# Side-chain swaps in a minibinder against a Brevibacterium YbjN domain protein

The target was a YbjN domain-containing protein from Brevibacterium, and the sequence used may represent a single domain of it. Its binding site spanned a face of strands, the neighbouring loops and a largely hydrophobic helical patch.

Target sequence: MTALDILHTWATNSDVEIDVVNDHHAVVVLPGEKKLKTAVSVKESHHSLDCQAFIIRRPDENHLTFATYLLRKNLELSMTAFAVDHLGDVYLRAAIPREAVTEDLIDRLMGEFLTVADSSFNELLVRGFITSMKKEWEWRVSRGESTRNLEAFRKILDPDAQKSDTRMSE

The binder was a helical miniprotein of 66 residues, with this starting sequence: MEEPSFLEEARRIFEELAELMKDDTDDEWKQKLRALEIYIDSEGNPWYVWILARHLLRDYRERLAR

Predicted complex (target, then binder):
């Protein structure tokens, strides 16, 4: 029984969407509560089950504090870690020894992928992109152009709405 | 005439990127393309999805130019 066979069993029992790419690679799609679905690429090698999820593109700004946030979050994580690739894009990763893979381990691992991805995205977005978003909002307002495409972000972009969010903790 | 939304632009860019990548076997780039598709379909953050789409297309074109 391969680790991917166990993953398939877990996905079936958990009603989780799984797309088989080949005999060594599958993608599971985890449903998020805060509008993110998280695709986790799962690859089986000789020694490990290697899991990876793309989280967010490299930030436009605040690079030091953004990277520091990722590193500090890693201290709080159990089986996963944030990582960046050669382009600076942000992933969440895990590498599990093949002999440790069980359905219960996969359930806890995928739960961590989902929880971390879903809970961290808004903080990463604010840290990495808020000035760019505000500039786009202000530019459109100043020109009398539609902000329709940005209205979903009014809480982030409107200075008065920001006052209610300054109390956010961990 | 209606203006295209960030999501409509992101989907157009996704389709262009997918066509450019049709013969590419690089798993990391395929993961990014899949992530972009999922974000477009979830509709949760149109501005971010649009800048992600533009970012990926630019980076992929630079990769092809090498």
């Amino acid at each position: 029984m391969t680790a991917l066979d166990i993953l398939h069993t877990w996905a079936t029992n958990s009603d989780v969407e799984i797309d088989v790419v080949n005999d060594h690679h599958a993608v599971v799609v985890l449903p998020g509560e805060k509008k993110l679905k998280t695709a986790v690429s799962v690859k089986e090698s000789h020694h490990s089950l290697d899991c990876q999820a793309f989280i967010i593109r490299r930030p436009d700004e605040n690079h030091l504090t953004f990277a520091t946030y990722l590193l500090r979050k890693n201290l709080e994580l159990s089986m996963t870690a944030f990582a960046v690739d050669h382009l600076g894009d942000v992933y969440l990763r895990a590498a599990i020894p093949r002999e440790a893979v069980t359905e219960d381990l996969i359930d806890r691992l995928m739960g961590e992928f989902l929880t971390v991805a879903d809970s961290s995205f808004n903080e990463l977005l604010v840290r990495g992109f808020i000035t760019s978003m505000k500039k786009e909002w202000e530019w459109r307002v100043s020109r009398g152009e539609s902000t329709r495409n940005l209205e979903a972000f009014r809480k982030i972009l409107d200075p008065d709405a920001q006052k209610s969010d300054t109390r956010m903790s961990e | 005439m209606e203006e295209p939304s960030f999501l409509e632009e992101a989907r157009r860019i996704f389709e262009e990127l997918a066509e450019l990548m049709k013969d590419d076997t690089d798993d990391e780039w395929k993961q990014k393309l899949r992530a972009l598709e999922i974000y477009i379909d979830s509709e949760g953050n149109p501005w971010y999805v649009w800048i992600l789409a533009r970012h990926l297309l630019r980076d992929y074109r630079e990769r092809l130019a090498r």

All structures and outcomes came from computational modelling and scoring of the interface, with nothing measured experimentally. In each round, a script made one or two swaps in the baseline, meaning the best design up to that point.

## Round 1: K32R

The K32R swap in the binder's second helix made the modelled interaction far weaker. Lys32 had lain against the target's Phe54 and formed salt bridges with Asp85 and Asp89. Arginine kept only the Asp89 bridge and came close to the target's positively charged Arg57, while binder His55 lost contacts with Arg57 and Arg58. The broader guanidinium group probably fitted poorly among these closely spaced charges. The starting design remained the baseline.

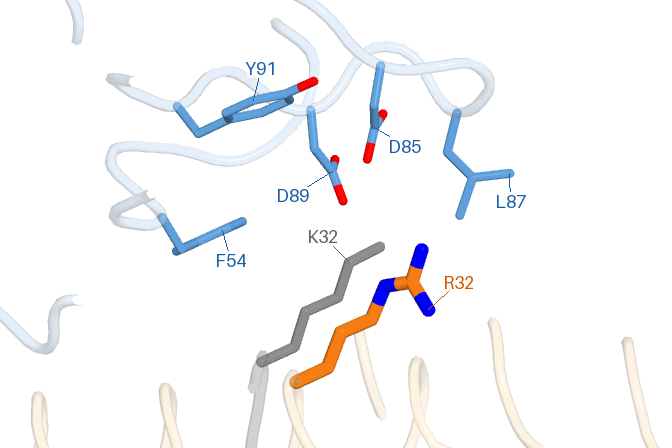
The K32R swap, with the old side chain in gray, the new one in orange, and target residues including Phe54, Asp85 and Asp89 in blue. Only one of the repeated predictions is pictured each time, with dashes for its possible hydrogen bonds; the discussion ignores those that don't recur across predictions.

## Round 2: Q31L

Q31L, also in the second helix, was predicted to stabilize the complex greatly. Gln31 had touched the target's Ser41 and hydrogen-bonded to Gln52. Leucine gave up that bond but nestled against target Ala39, Ser41, Gln52, Ala53 and Tyr91. Wider packing across the strands, with no amide to strip of water, may have outweighed the lost bond. Leu31 was carried forward.

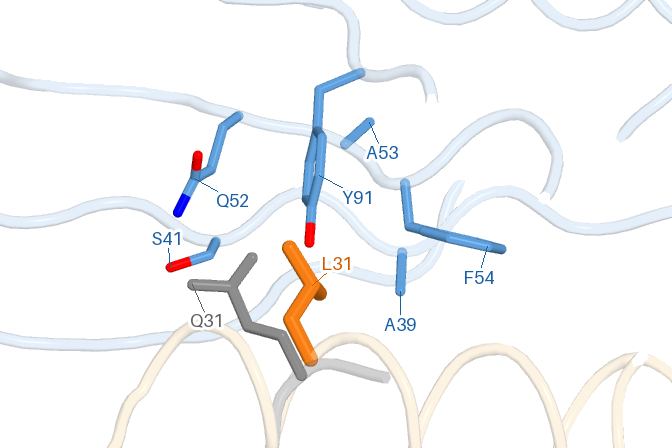
Q31L among target residues Ala39, Ser41, Gln52, Ala53 and Tyr91.

## Round 3: Y39I and L52K

Together, Y39I and L52K were far inferior to the baseline by the score. Binder Tyr39 had rested on the target's Leu36 and hydrogen-bonded to the backbone of Ile55, while Leu52, in the third helix, had covered target Phe54 and Arg57. The variant could not be placed reliably on the target, so its contacts were unknown. A lysine beside Arg57 could have been repelled, but neither swap was tested alone. Both were discarded.

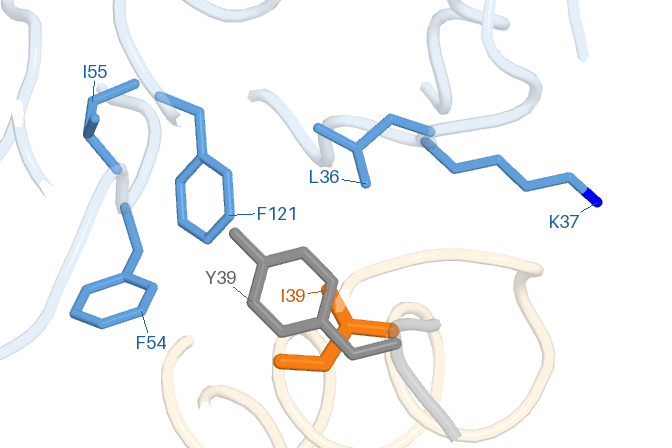
Y39I with target residues Leu36, Phe54 and Ile55.

## Round 4: E2D and Y39F

Pairing E2D with Y39F left the modelled interaction about as strong as before. Binder position 2, in a loop, had no lasting target contact with either side chain. Phe39 lost the hydrogen bond to the target's Ile55 backbone, kept Leu36 and added Phe54, and binder Glu28 gained contact with target Tyr91. The tyrosine hydroxyl therefore seemed dispensable, or was offset by the new packing. Neither swap was kept.

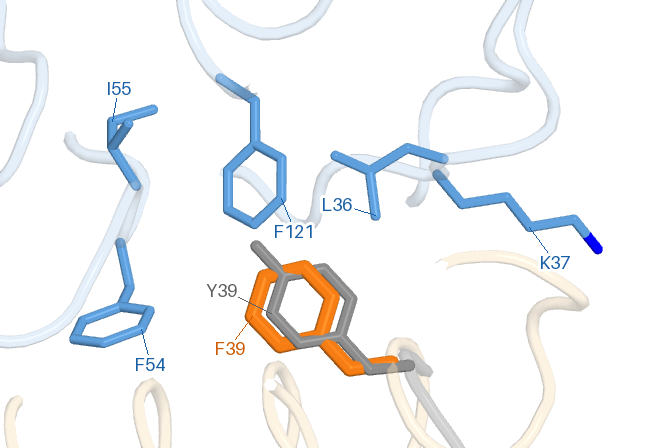
Y39F beside the target's Leu36, Phe54 and Ile55.

## Round 5: F6Y

By the score, F6Y in the first helix was level with the baseline. Phe6 had leaned on the target's Arg140 and Asn149, whereas tyrosine hydrogen-bonded to Glu136 instead. Binder His55 also gained a hydrogen bond to target Arg58. Packing appeared to have been traded for polar contacts of similar worth, and Phe6 stayed.

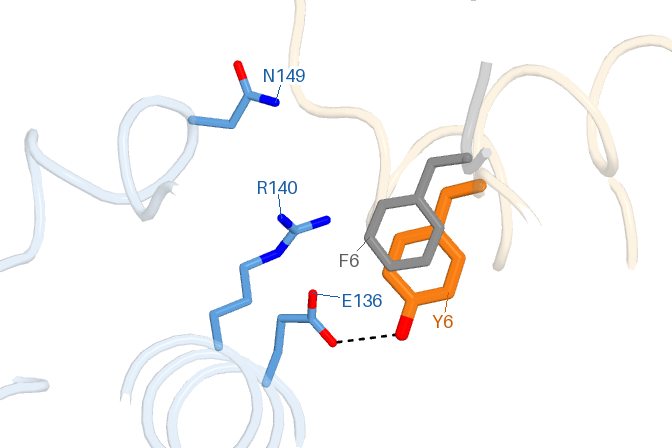
F6Y near target Glu136, Arg140 and Asn149.

## Round 6: R34L and Y48E

The combination of R34L and Y48E was predicted to destabilize the complex severely. Binder Arg34 had formed salt bridges with the target's Glu17 and Asp19, which leucine exchanged for nonpolar contacts with Val27 and Ala39. In the third helix, Tyr48 had fitted against target Ile56, Arg57, Phe121 and Leu125 and hydrogen-bonded to the Arg57 backbone. Glutamate reached only Phe121 and Leu125, and binder Trp47, Ile51 and Leu52 also lost some packing.

Placing a carboxylate in that hydrophobic setting was a plausible cause, although its cost could not be separated from that of the lost salt bridges. The pair was dropped.

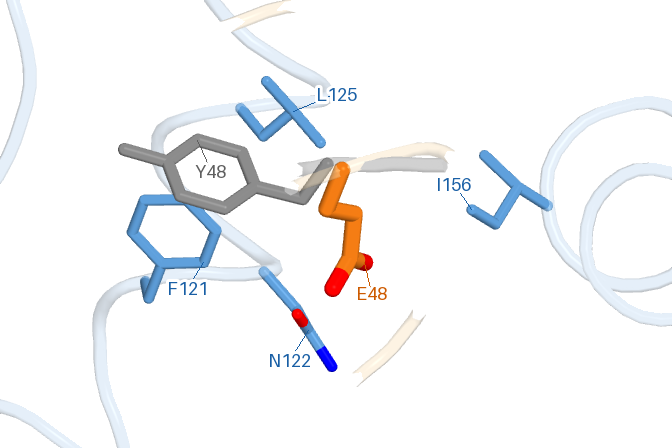
Y48E with target Phe121, Asn122 and Leu125, the old binder overlaid on the new pose.

## Round 7: D27E

With D27E in the second helix, the modelled interaction became much weaker. Glutamate preserved the salt bridge to the target's Lys43 but lost aspartate's contact with His25. Farther away, binder Ile51 parted from target Phe129, binder Leu52 parted from target Arg57, and the binder's Arg58 approached that same arginine. The longer side chain may have shifted the binder in this design, though the local change hardly explained so large a loss. Asp27 was retained.

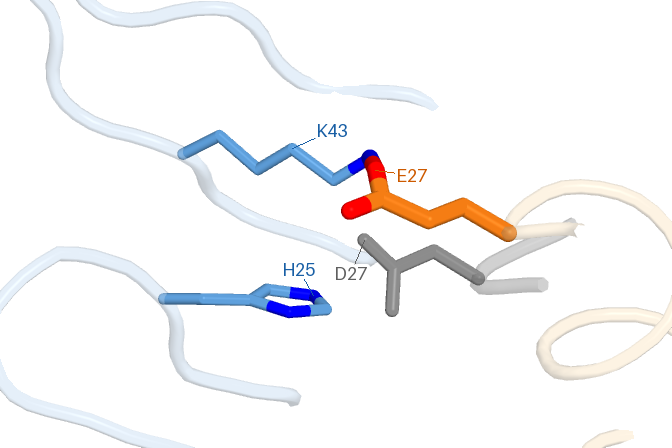
D27E next to the target's His25 and Lys43.

## Round 8: E2Q and W47V

The design carrying E2Q and W47V was inferior by the score. Position 2 again made no persistent contact. Trp47, in the third helix, had spread over the target's Phe129, Ser132, Met133, Glu136 and Leu150, while the much smaller valine touched only Glu136. Uncovering this patch was the likelier cause, although the swaps were not tested separately. The baseline did not change.

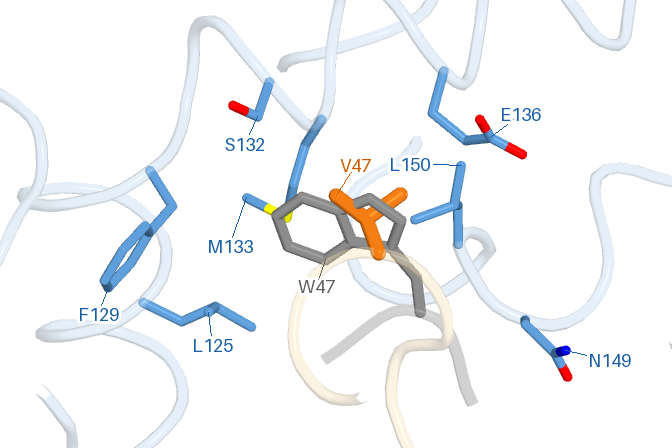
W47V amid target residues Phe129, Ser132, Met133, Glu136 and Leu150.

## Round 9: Y39D and D59T

The modelled interaction grew stronger with Y39D and D59T. Asp39 gave up tyrosine's contacts with target Leu36 and Ile55 and formed no stable replacements. In the third helix, Asp59 had bridged to the target's Arg58 and touched Leu87, but had also sat near the negatively charged Asp89. Threonine merely grazed Leu87.

Relief of that repulsion might have outweighed the lost contacts, but the contacts gave no full explanation and neither swap could take the credit alone. Both joined Leu31 in the baseline.

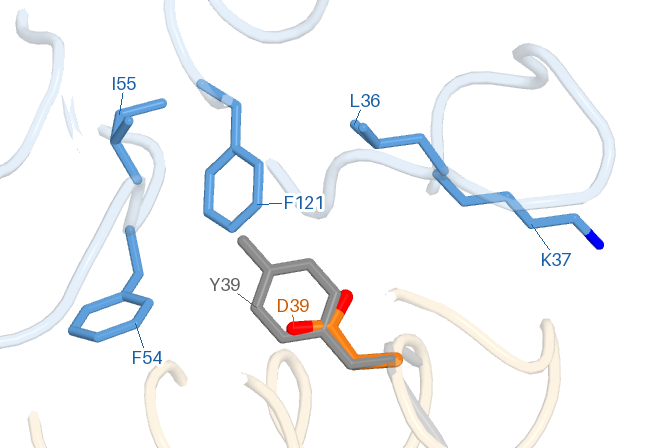
Y39D with the target's Leu36, Lys37, Phe54 and Ile55.

## Round 10: H55Y

H55Y in the third helix made no appreciable difference to predicted stability. Like histidine, tyrosine lay against the target's Arg57, Arg58 and Asp89 and hydrogen-bonded to Asp89, so either polar ring seemed able to fill the role. New contacts from binder Phe6 to target Leu150 and from binder Asn45 to target Phe153 brought no net gain. His55 stayed.

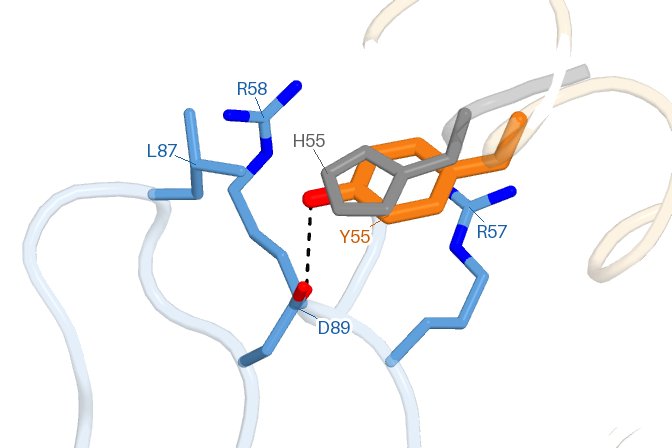
H55Y alongside target Arg57, Arg58 and Asp89.

## Round 11: E43D and H55R

The score put E43D with H55R on a par with the baseline. Glu43, in a binder loop, had only brushed the target's Lys35, and aspartate held no contact. Arg55 formed a salt bridge with target Asp89 and a hydrogen bond to the Leu87 backbone, but brought its charge close to Arg57 and Arg58. Binder Glu28 also engaged target Tyr91. Attraction and repulsion may have cancelled, and neither swap was adopted.

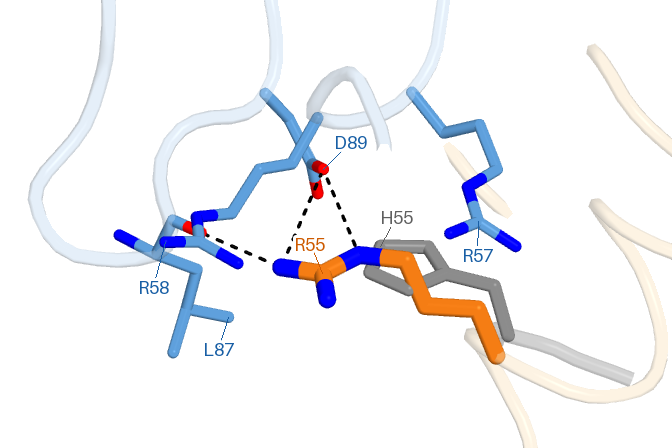
H55R among the target's Arg57, Arg58, Leu87 and Asp89.

## Round 12: E28L

After E28L in the second helix, the modelled interaction was essentially unchanged. Glutamate's hydrogen bond to target Gln52 gave way to leucine packing against Tyr91. Binder Leu31 also reached target Ala53, and binder Lys32 hydrogen-bonded to Tyr91. The position appeared to accept polar or nonpolar contact about equally, and Glu28 remained.

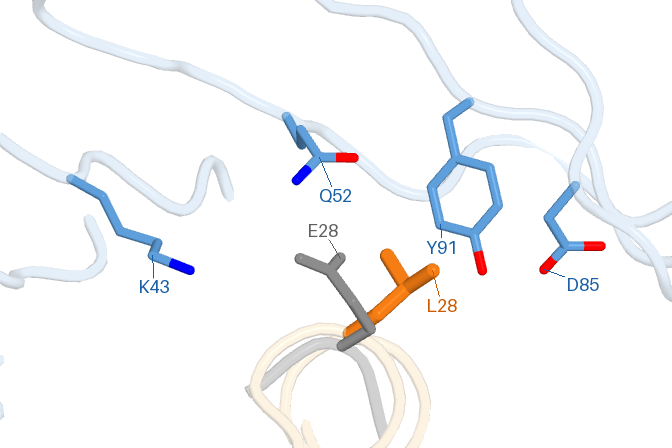
E28L near target Lys43, Gln52 and Tyr91.

## Round 13: L31N

L31N was predicted neither to stabilize nor to destabilize the complex noticeably. Asparagine replaced leucine's packing against target Ala39, Ser41 and Gln52 with a hydrogen bond to Ser41. Among other shifts, binder Arg34 lost its bridge to target Glu17 and met Val27.

Hydrophobicity alone was thus unlikely to explain round 2. Leucine and asparagine are both shorter than glutamine and branch at the same carbon, so shape may have mattered more, though the baseline had also changed in between. Leu31 was kept.

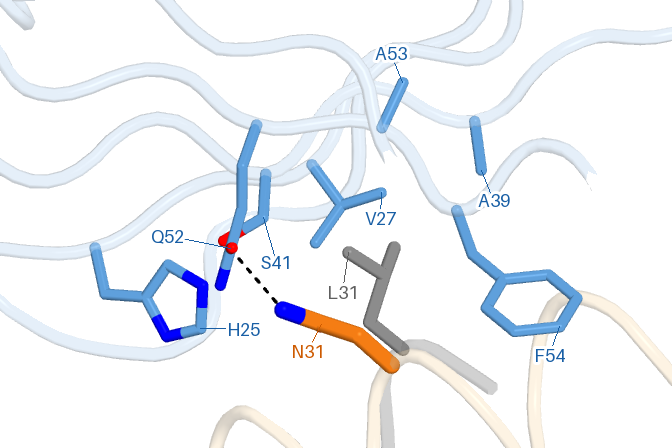
L31N facing the target's Ala39, Ser41 and Gln52.

## Round 14: P46T

The P46T swap in the third helix roughly tied with the baseline by the score. Proline had rested against the target's Asn149, and threonine hydrogen-bonded to the same residue. The exchange was apparently even, despite some added packing by binder Leu31 and Thr59. It was not carried forward.

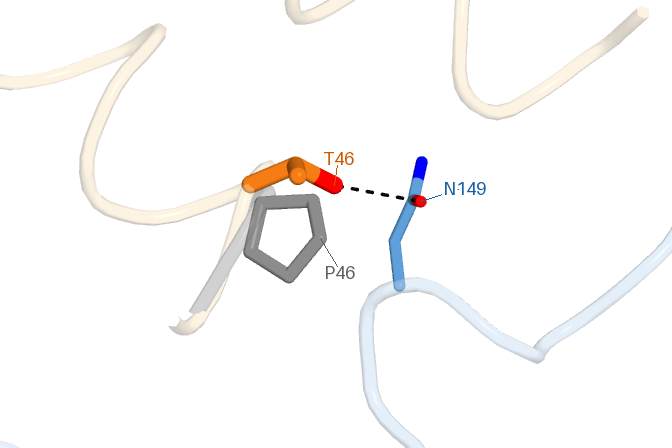
P46T beside target Asn149.

## Round 15: D27E and H55Y

Predicted stability held steady when D27E and H55Y were combined. Glu27 touched the target's Lys43 but lost both the salt bridge and the His25 contact. Tyr55 reproduced histidine's contacts, while binder Ile51 lost its packing against target Arg57. The large penalty of round 7 did not recur, but the baseline differed, so this was no proof of a rescue by tyrosine. Both swaps were left out.

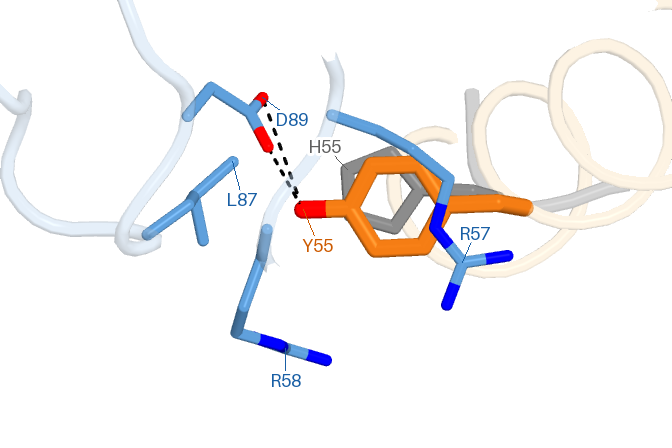
H55Y with target residues Arg57, Arg58, Leu87 and Asp89.

## Round 16: D27E and E28L

D27E with E28L gave a modelled interaction comparable to the baseline's. This time Glu27 kept both the contact with target His25 and the bridge to Lys43. Leu28 lay against target Gln52 and Tyr91 in place of the hydrogen bond to Gln52. Glu27 had now been tolerated with two different partners, suggesting that its cost depended on the surrounding design. The baseline stood.

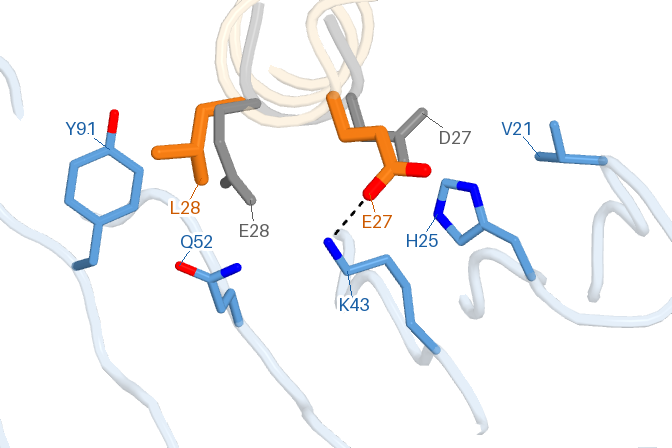
D27E and E28L opposite the target's His25, Lys43, Gln52 and Tyr91.

## Round 17: R34W and G44Y

Introducing R34W and G44Y had little net effect on the score. Trp34 traded the salt bridges with target Glu17 and Asp19 for packing against Asp19 and Val27. In the binder loop where Gly44 had made no lasting contact, tyrosine reached target Phe121 and hydrogen-bonded to Asn122. The added aromatic surface may have compensated for the lost bridges. Neither swap was retained.

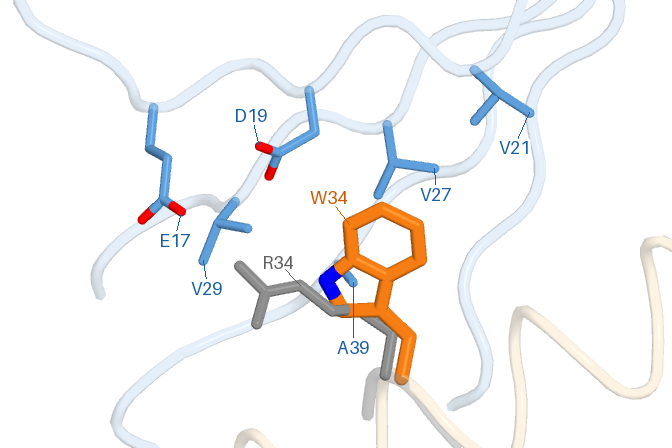
R34W near target Glu17, Asp19 and Val27.

## Round 18: I51E

I51E in the third helix was predicted to leave the complex about equally stable. Isoleucine had contacted the target's Arg57 and Phe129, with a backbone hydrogen bond to Arg57. Glutamate replaced these with a salt bridge to Arg57, which plausibly made up the difference. Ile51 stayed.

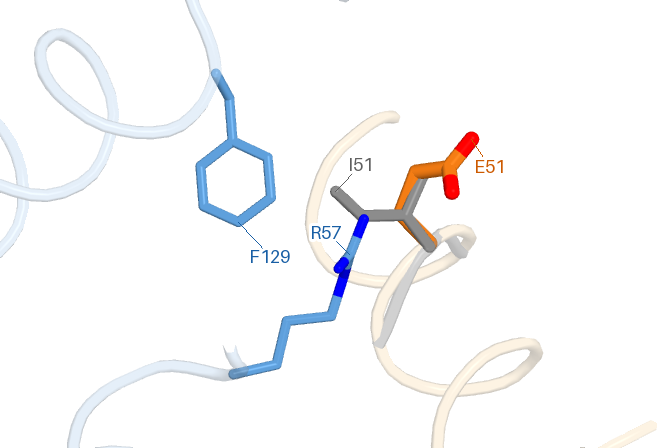
I51E with the target's Arg57 and Phe129.

## The design with Q31L, Y39D and D59T

The best design overall was the baseline set in round 9, carrying Q31L, Y39D and D59T. It was far superior to the start by the score, and its interface was predicted with confidence.

Final sequence: MEEPSFLEEARRIFEELAELMKDDTDDEWKLKLRALEIDIDSEGNPWYVWILARHLLRTYRERLAR

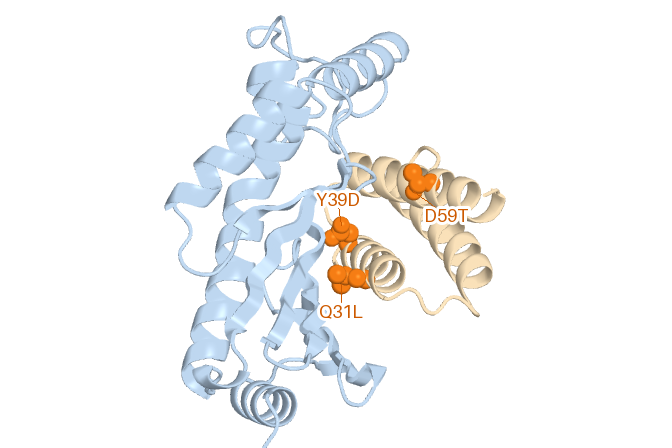
The whole final complex, with the target in pale blue, the binder in pale orange and the side chains that differ from the start as orange spheres.

## What the predictions favored against this target

The binder's second and third helices carried most of the modelled interface. On the second, the predictions favored lysine over arginine at position 32, paired with the target's Asp85 and Asp89. At position 31 they favored a compact side chain against the strands: leucine gave the only gain traceable to a single swap, and asparagine later matched it. Aspartate was the safer choice at position 27, opposite target Lys43, since glutamate was very costly in one setting and neutral in others.

On the third helix, the predictions favored keeping large aromatics, with Trp47 over target Phe129 and Met133 and Tyr48 against Phe121 and Leu125, along with the nonpolar Leu52 on Phe54. Designs with a small residue at 47, an acid at 48 or a lysine at 52 all had weaker modelled interactions, although each included a second swap. Asp39 and Thr59 were favored as a pair, possibly because threonine removed a negative charge near target Asp89.

Binder positions 6, 28, 46, 51 and 55 accepted alternatives that preserved a contact or supplied a new one, without predicted gain. The changes to avoid were those that uncovered the target's hydrophobic patch, put charge into it, or brought positive charge near its Arg57 without a compensating new salt bridge.